The target is a bacterial anti-sigma factor antagonist. Its binding site is a mostly helical surface with adjoining loops, where nonpolar side chains lie among serines and charged residues.

Target sequence: MEILKKQIEDMDVLVLKGRLDAASAKELKGKVVALARENRVKLIIDMAGVDFIDSSGLGSLISSLRKVNEKQGDIKMVSLQKQVRSVFELTRSHCIFGIFDDVEAALGSF

The starting design is a helical minibinder of 78 residues: SLLRRLVRSASPEREEYLEQFFAELLDVLVRKEEAGAGAPVSEADKERLFRALARVMGKSDPEGYEELRREIEEQLAQ

Predicted structure:
């Protein structure tokens, strides 16, 4: 999985490409923890390039949200593909994360 | 929602239990969807799921536990 970070003001966008499984979820959480240590806690995860998520991936996203929340931050999700959105809806994770159509909408939600 | 509040408010000591709960929830729900509408969820799967939920909130928030358990059981019955 590829992770590209872009910074916009006090927000960071993590653009993901690939599968969000046990191995890649660990990499993503590591980057989120590093950002939280730098007090960068307004995060947007761009999921347009993510075509698969499993329970390890979902768990890692929830752990990442909790790390950011410890410092009064939040994680927004954008551009979920249909199959990934179905996982979020089945687990009611769409009630846990703010989900938006695109980055611009998520930026405005902070 | 009760799930959002749970995730955002759970103590760091409960993080592993919370991850286990969502892993079990996803596993059960995906299998149910693959089996089709009206397919029964095994009692073993339900027991494992709700035991995980109880570890997160059963004694600390028994009313929230019962409410969330009821909501999940309703979803599993569909």
């Amino acid at each position: 999985m590829e992770i590209l970070k872009k910074q916009i003001e006090d927000m960071d966008v993590l653009v993901l490409k690939g599968r969000l499984d046990a191995a890649s979820a660990k990499e993503l959480k590591g980057k989120v923890v590093a950002l939280a240590r730098e007090n960068r806690v307004k995060l947007i995860i761009d999921m347009a390039g993510v075509d698969f998520i499993d329970s390890s991936g979902l768990g890692s996203l929830i752990s990442s949200l909790r790390k950011v929340n410890e410092k009064q931050g939040d994680i927004k999700m954008v551009s979920l593909q249909k199959q990934v959105r179905s996982v979020f809806e089945l687990t009611r994770s769409h009630c846990i994360f703010g989900i938006f159509d695109d980055v611009e909408a998520a930026l405005g939600s902070f | 929602s009760l799930l959002r509040r749970l995730v955002r408010s759970a103590s760091p000591e409960r993080e592993e239990y919370l991850e286990q709960f969502f892993a079990e929830l996803l596993d059960v729900l995906v299998r149910k969807e693959e089996a089709g509408a009206g397919a029964p969820v095994s009692e073993a799967d339900k027991e494992r799921l709700f035991r995980a939920l109880a570890r997160v909130m059963g004694k600390s928030d028994p009313e929230g536990y019962e409410e969330l358990r009821r909501e999940i059981e309703e979803q599993l019955a569909q």

The site includes target K29, the stretch from I53 to E70, and a helix and loops between V87 and G98. All structures and binding outcomes here are computed, not measured. Each round edits the working design, the best one so far, and is compared with it.

## Round 1: R4W+A23H

The R4W+A23H variant's predicted engagement with the target likely remains steady. In binder helix 1, W4 rests against target L65 and I96, where the arginine only grazes C95 and I96. In helix 2, H23 gains a hydrogen bond to target S55. Binder Q75 loses its hydrogen bond to the target L90 backbone, which may offset these gains. Neither edit is kept.

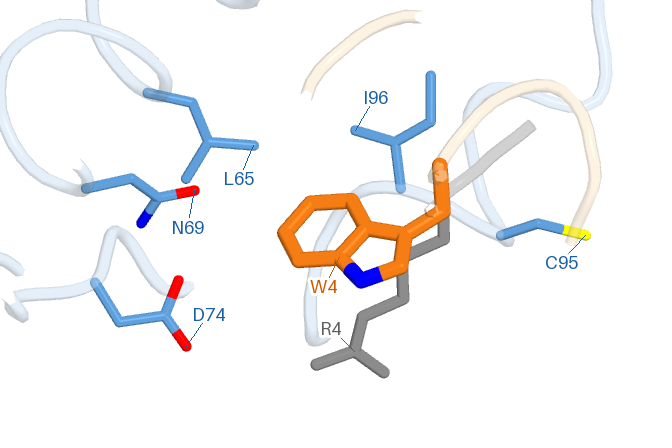
R4W near target L65, C95 and I96, with the old side chain gray, the new one orange and target residues blue. These views use one predicted model apiece and draw its polar contacts as dashes; the text follows the consensus of the predictions, so the two can differ.

## Round 2: A10L+L18F

A10L+L18F, applied to the working design, yields a looser predicted binder. Beforehand, the backbone of binder loop residue A10 hydrogen-bonds to target R66, and L18 in helix 2 lies against the same arginine. The variant cannot be placed reliably on the target. Larger side chains may crowd R66, though neither edit can be singled out, and both are dropped.

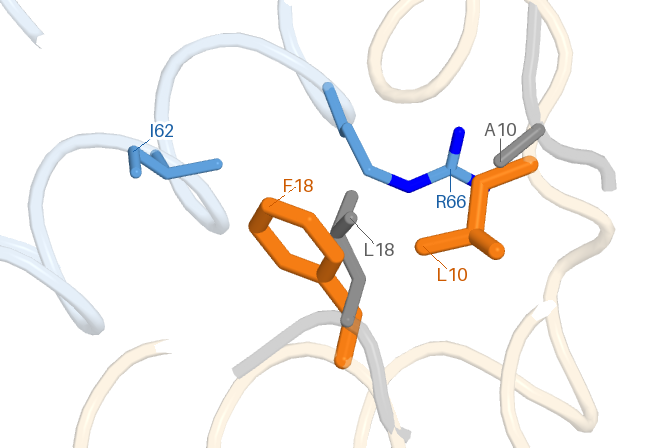
A10L+L18F with target I62 and R66.

## Round 3: V7A+E71L

With V7A+E71L, the modelled association seems to deteriorate. Binder V7, in helix 1, normally contacts target I62, R66 and I96, while E71, in helix 4, forms a salt bridge with target R92. Alanine offers less nonpolar surface and leucine has no charge, so either could be costly, but the variant's binding geometry is uncertain. The pair is discarded.

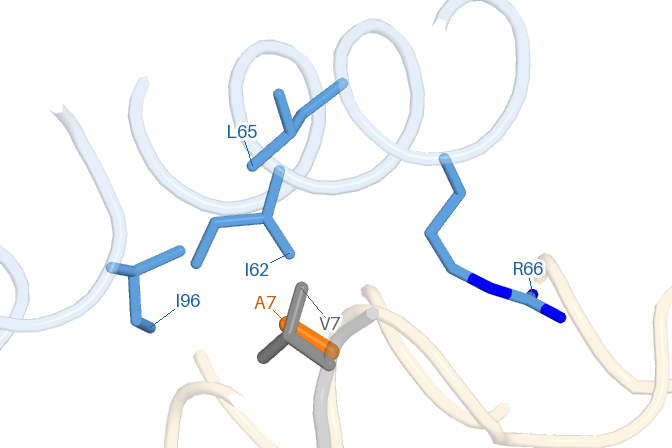
V7A with target I62, L65, R66 and I96.

## Round 4: L18Q+L29V

Engineered into the working design, L18Q+L29V is predicted to loosen binding. Both leucines belong to binder helix 2, with L18 against target R66 and L29 against target L90 and T91. No dependable model of the new complex emerges. Reduced nonpolar contact is a plausible cause, as is valine's weaker preference for helices. The starting design stays in place.

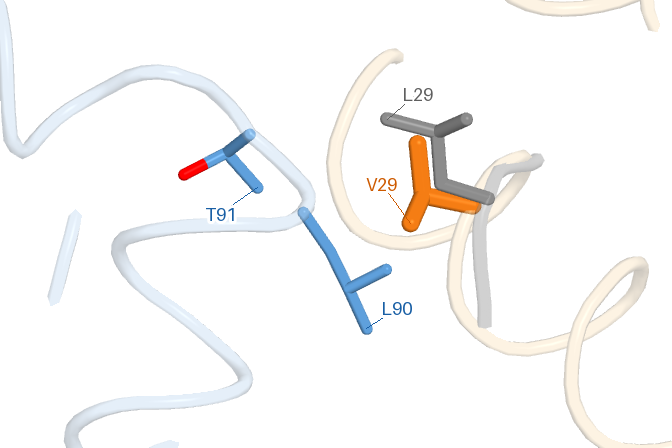
L29V beside target L90 and T91.

## Round 5: L26H

Swapping in L26H gives a stronger predicted binder. At this helix 2 position, histidine keeps the leucine's contacts with target D54, S55 and T91, and exchanges V87 for L58. Binder L18 also reaches target I62. A side chain with some polarity may suit the neighbouring aspartate and serine better than leucine does. L26H joins the working design.

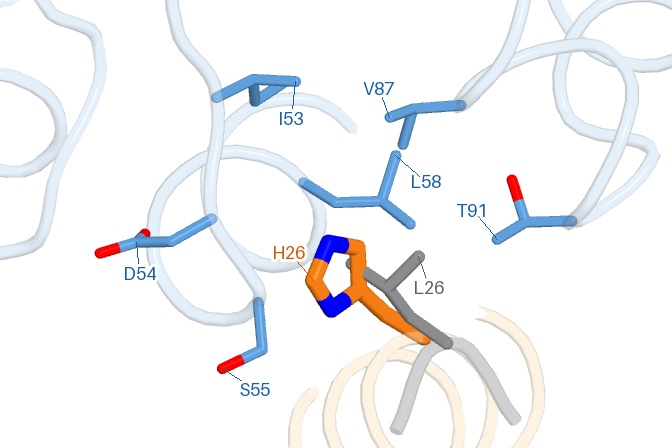
L26H among target D54, S55, L58, V87 and T91.

## Round 6: H26T

If H26T is applied, binding is expected to stay flat. Threonine retains target S55, L58 and T91 but loses D54. Elsewhere, binder E15 and E19 gain contacts while L3 and V7 give some up. The tie suggests that polarity or contact with target L58, shared by histidine and threonine, matters more than the ring. H26 remains.

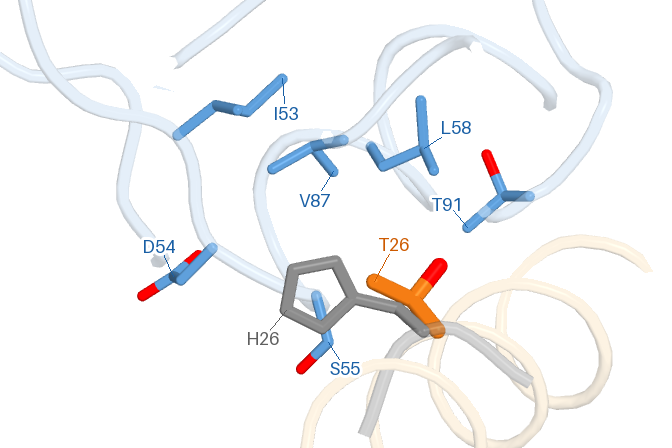
H26T with target D54, S55, L58 and T91.

## Round 7: L3W+Q75L

The L3W+Q75L variant's predicted engagement likely intensifies, and by a large margin. In binder helix 1, W3 keeps target R92 and I96 and extends to C95. In helix 4, L75 lies against target R92, replacing the glutamine's hydrogen bond to the L90 backbone. Binder S1 gains a hydrogen bond to the target C95 backbone, although some hydrogen bonds to target R66 and S63 disappear.

More nonpolar surface around the long side chain of R92 may outweigh those losses, but the edits' shares cannot be separated. Both are carried forward.

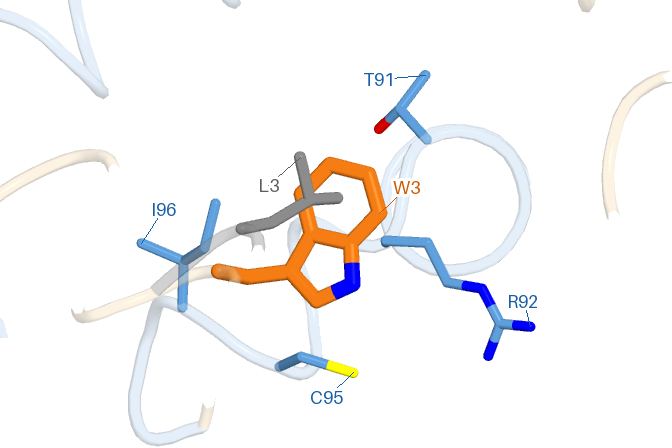
L3W with target T91, R92, C95 and I96.

## Round 8: P12S+L25Y

Applied to the working design, P12S+L25Y yields a far looser binder in the prediction. Binder loop position 12 only brushes target R66 and E70 with either residue, and position 25 in helix 2 meets target T91 as leucine or tyrosine. Binder L29 even gains contact with T91, so the contacts do not explain the drop. Both edits are set aside.

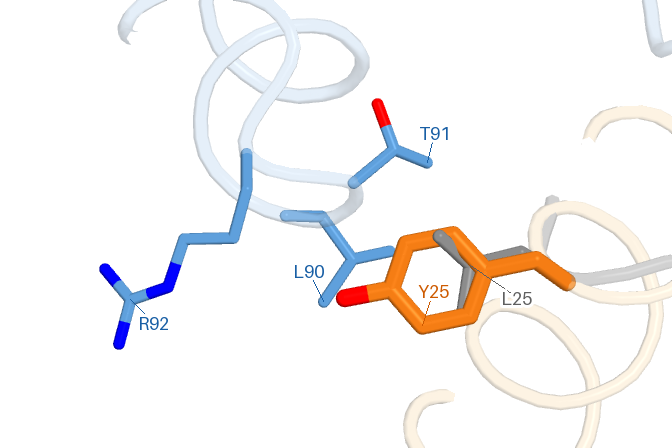
L25Y near target L90, T91 and R92.

## Round 9: A23G+L75E

With A23G+L75E, the computed association seems to deteriorate sharply. Glycine in binder helix 2 gives up most of the alanine's contact with target S55 and may destabilize the helix. Binder E75 replaces packing against target R92 with a salt bridge, and S1 loses its hydrogen bond to target C95. The new charge pair apparently fails to cover the combined cost, and neither edit is retained.

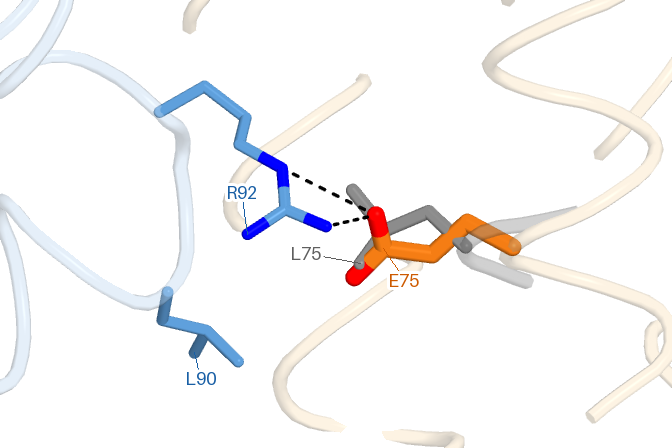
L75E with target L90 and R92.

## Round 10: E19D

Introduced into the working design, E19D loosens predicted binding. From binder helix 2, E19 forms a salt bridge with target K29, hydrogen-bonds to S63 and lies over G59. Aspartate keeps only a faint contact with S63, and binder E15, L18 and A23 also lose contacts. The charge is unchanged, so the shorter reach is the likely cause. E19 stays.

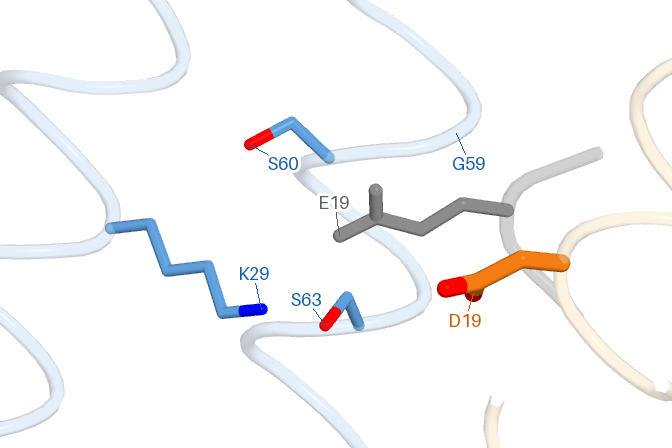
E19D with target K29, G59, S60 and S63.

## Round 11: K59R

With K59R swapped in, the variant is expected to bind just like the working design. Neither lysine nor arginine at this binder loop position makes lasting contact with the target, and the positive charge is conserved. The edit is not adopted.

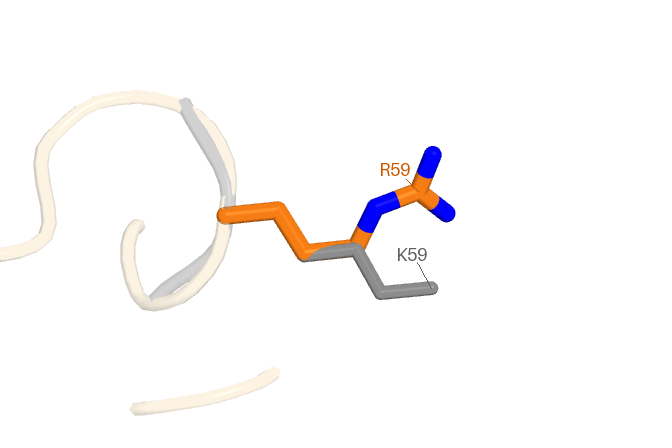
K59R, with no target residue close enough to draw.

## Round 12: W3L+E15D

If W3L+E15D is applied, predicted binding goes down steeply. Leucine at binder position 3 keeps target I96 but loses R92 and C95. In helix 2, the shorter D15 retains salt bridges to target R66 and K67 but no longer reaches K29 or S63. The hydrogen bond from binder S1 to target C95 also goes. Lost reach at either position could contribute, so W3 and E15 both remain plausible anchors, and the working design keeps them.

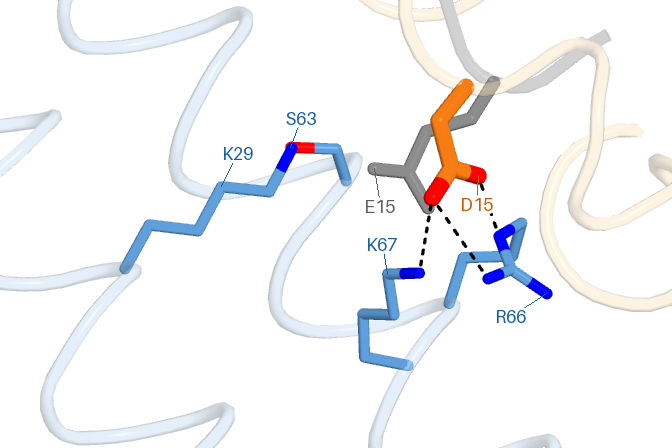
E15D with target K29, S63, R66 and K67.

## Round 13: A10V+P12A

The A10V+P12A variant's modelled engagement likely intensifies. In the binder loop, V10 contacts target R66 and makes a backbone hydrogen bond to it, just as alanine does, while position 12 stays marginal. Farther away, binder D27 gains a hydrogen bond to target S55 and R4 loses its packing against target I96. The local contacts offer no clear explanation, though the loop may settle more favorably. Both edits enter the working design.

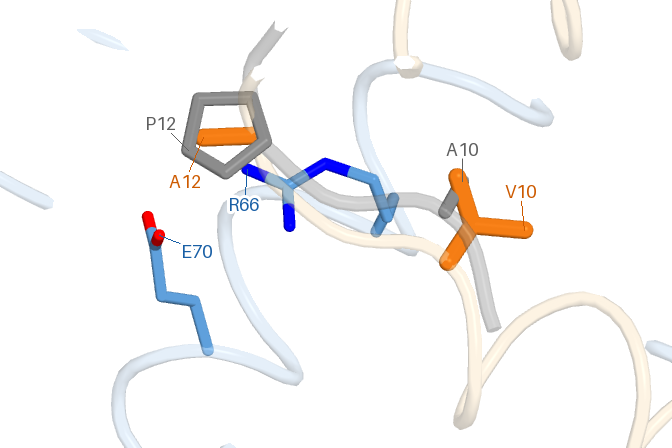
A10V+P12A near target R66 and E70.

## Round 14: E66P

E66P, applied to this binder, is predicted to yield much looser binding. Binder E66 has no persistent target contact, yet the variant cannot be positioned with confidence. Proline lacks the backbone amide hydrogen that a helix needs, so it probably disrupts helix 4, which presents E71 and L75 to target R92. The edit is dropped.

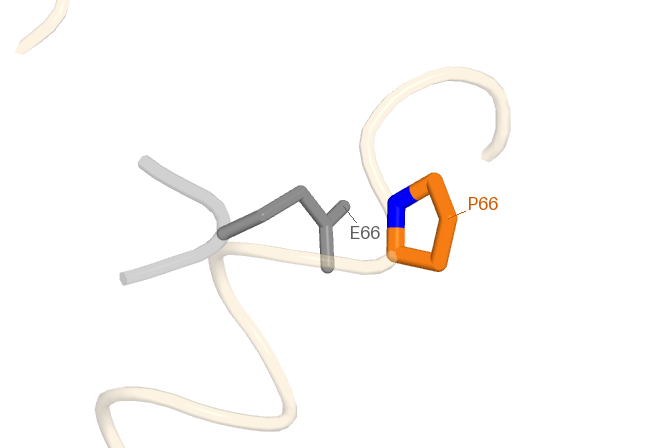
E66P laid onto the earlier design's pose, with no target residue close enough to draw.

## Round 15: E33A

With E33A, the predicted association seems to hold. Both glutamate and alanine at this position in binder helix 2 touch target L90, suggesting that the carboxylate adds little beside this nonpolar residue. The working design keeps E33.

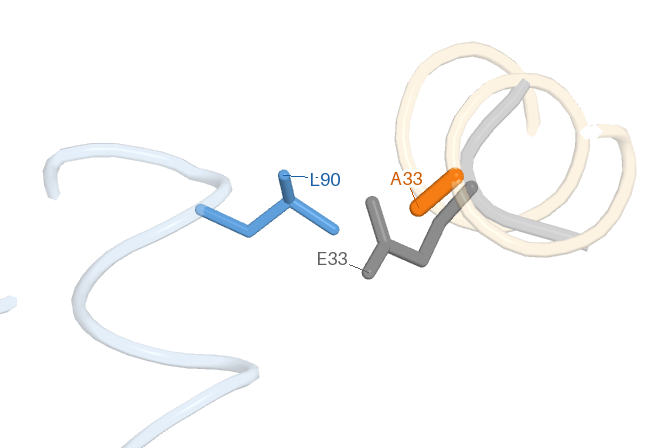
E33A beside target L90.

## Round 16: E16D+E74R

Built into the working design, E16D+E74R preserves computed binding. Binder positions 16, in helix 2, and 74, in helix 4, form no stable target contacts before or after. This probably explains why a shortened side chain and a reversed charge are tolerated. Neither edit is carried forward.

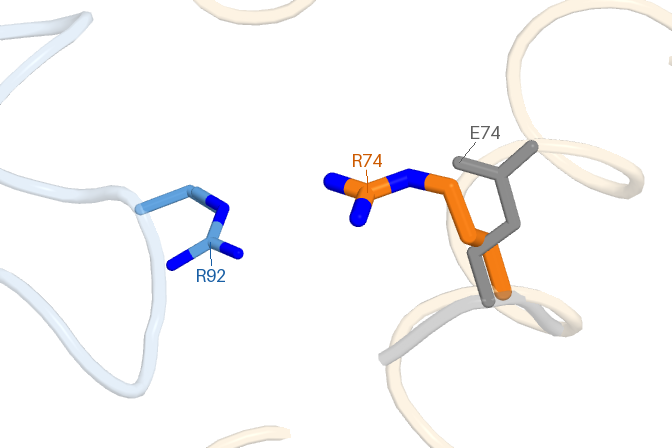
E74R with target R92.

## Round 17: G64M

Swapping in G64M leaves predicted binding level with the working design. Methionine generally suits a helix better than glycine, but at this position in binder helix 4 neither consistently reaches the target. G64 is retained.

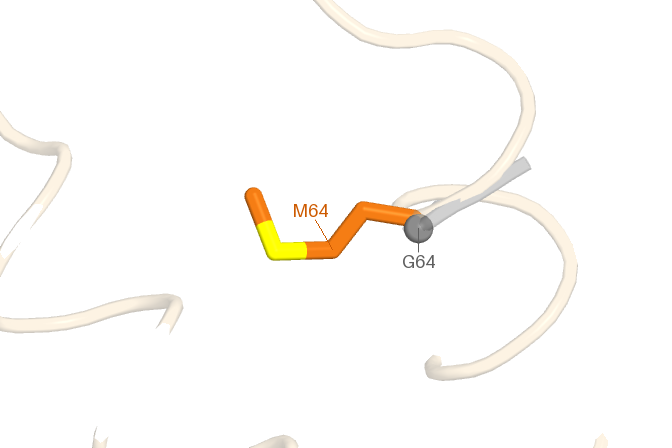
G64M, with no target residue near enough to show.

## Round 18: D27P

If D27P is applied, binding is expected to go down. Proline removes the hydrogen bond from binder D27 to target S55 and may distort helix 2. Binder E15 also loses its salt bridge to target K29, while V7 and V10 lose packing against target L65 and R66, respectively. The edit is discarded.

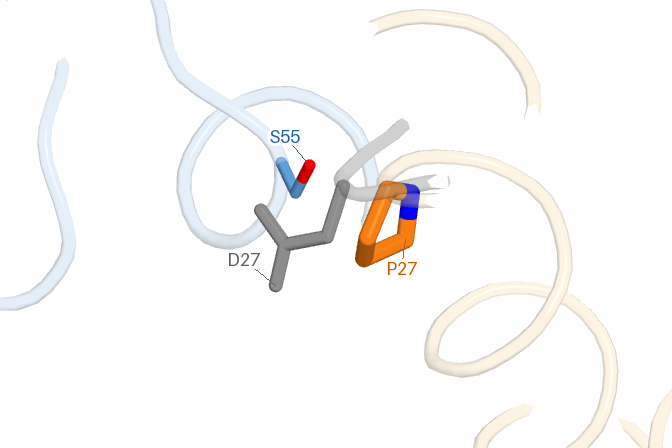
D27P beside target S55.

## The final design and the target's preferences

The best design comes from round 13 and carries L3W+A10V+P12A+L26H+Q75L. It is predicted to bind far better than the starting design, and its interface is modelled with confidence.

Final sequence: SLWRRLVRSVSAEREEYLEQFFAELHDVLVRKEEAGAGAPVSEADKERLFRALARVMGKSDPEGYEELRREIEELLAQ

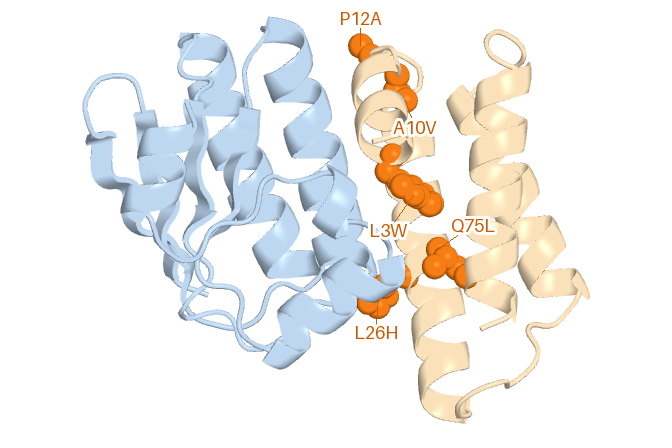
The final complex, with the target pale blue, the binder pale orange and side chains that differ from the start as orange spheres.

Around target R92, C95 and I96, the predictions favor large nonpolar side chains, supplied jointly by binder W3 and L75, with E71 providing a salt bridge. Binder V7, L18 and F22 cover the adjoining surface of target I62, L65, R66 and I96. The binder loop holds target R66 through its backbone and fares best with V10 and A12 together.

Facing target K29, S63 and K67, the predictions favor long acidic side chains. The evidence is direct for binder E19 and suggestive for E15. Near target D54 and S55, binder position 26 does better as histidine or threonine than as leucine, and D27 adds a hydrogen bond.

The predictions argue against proline within the binder's helices and against shortening E19. Paired edits also caution against trimming nonpolar interface residues or making them polar, and against assuming that extra bulk or a new salt bridge will help. Apart from proline, the edits tried outside the interface leave predicted binding about the same.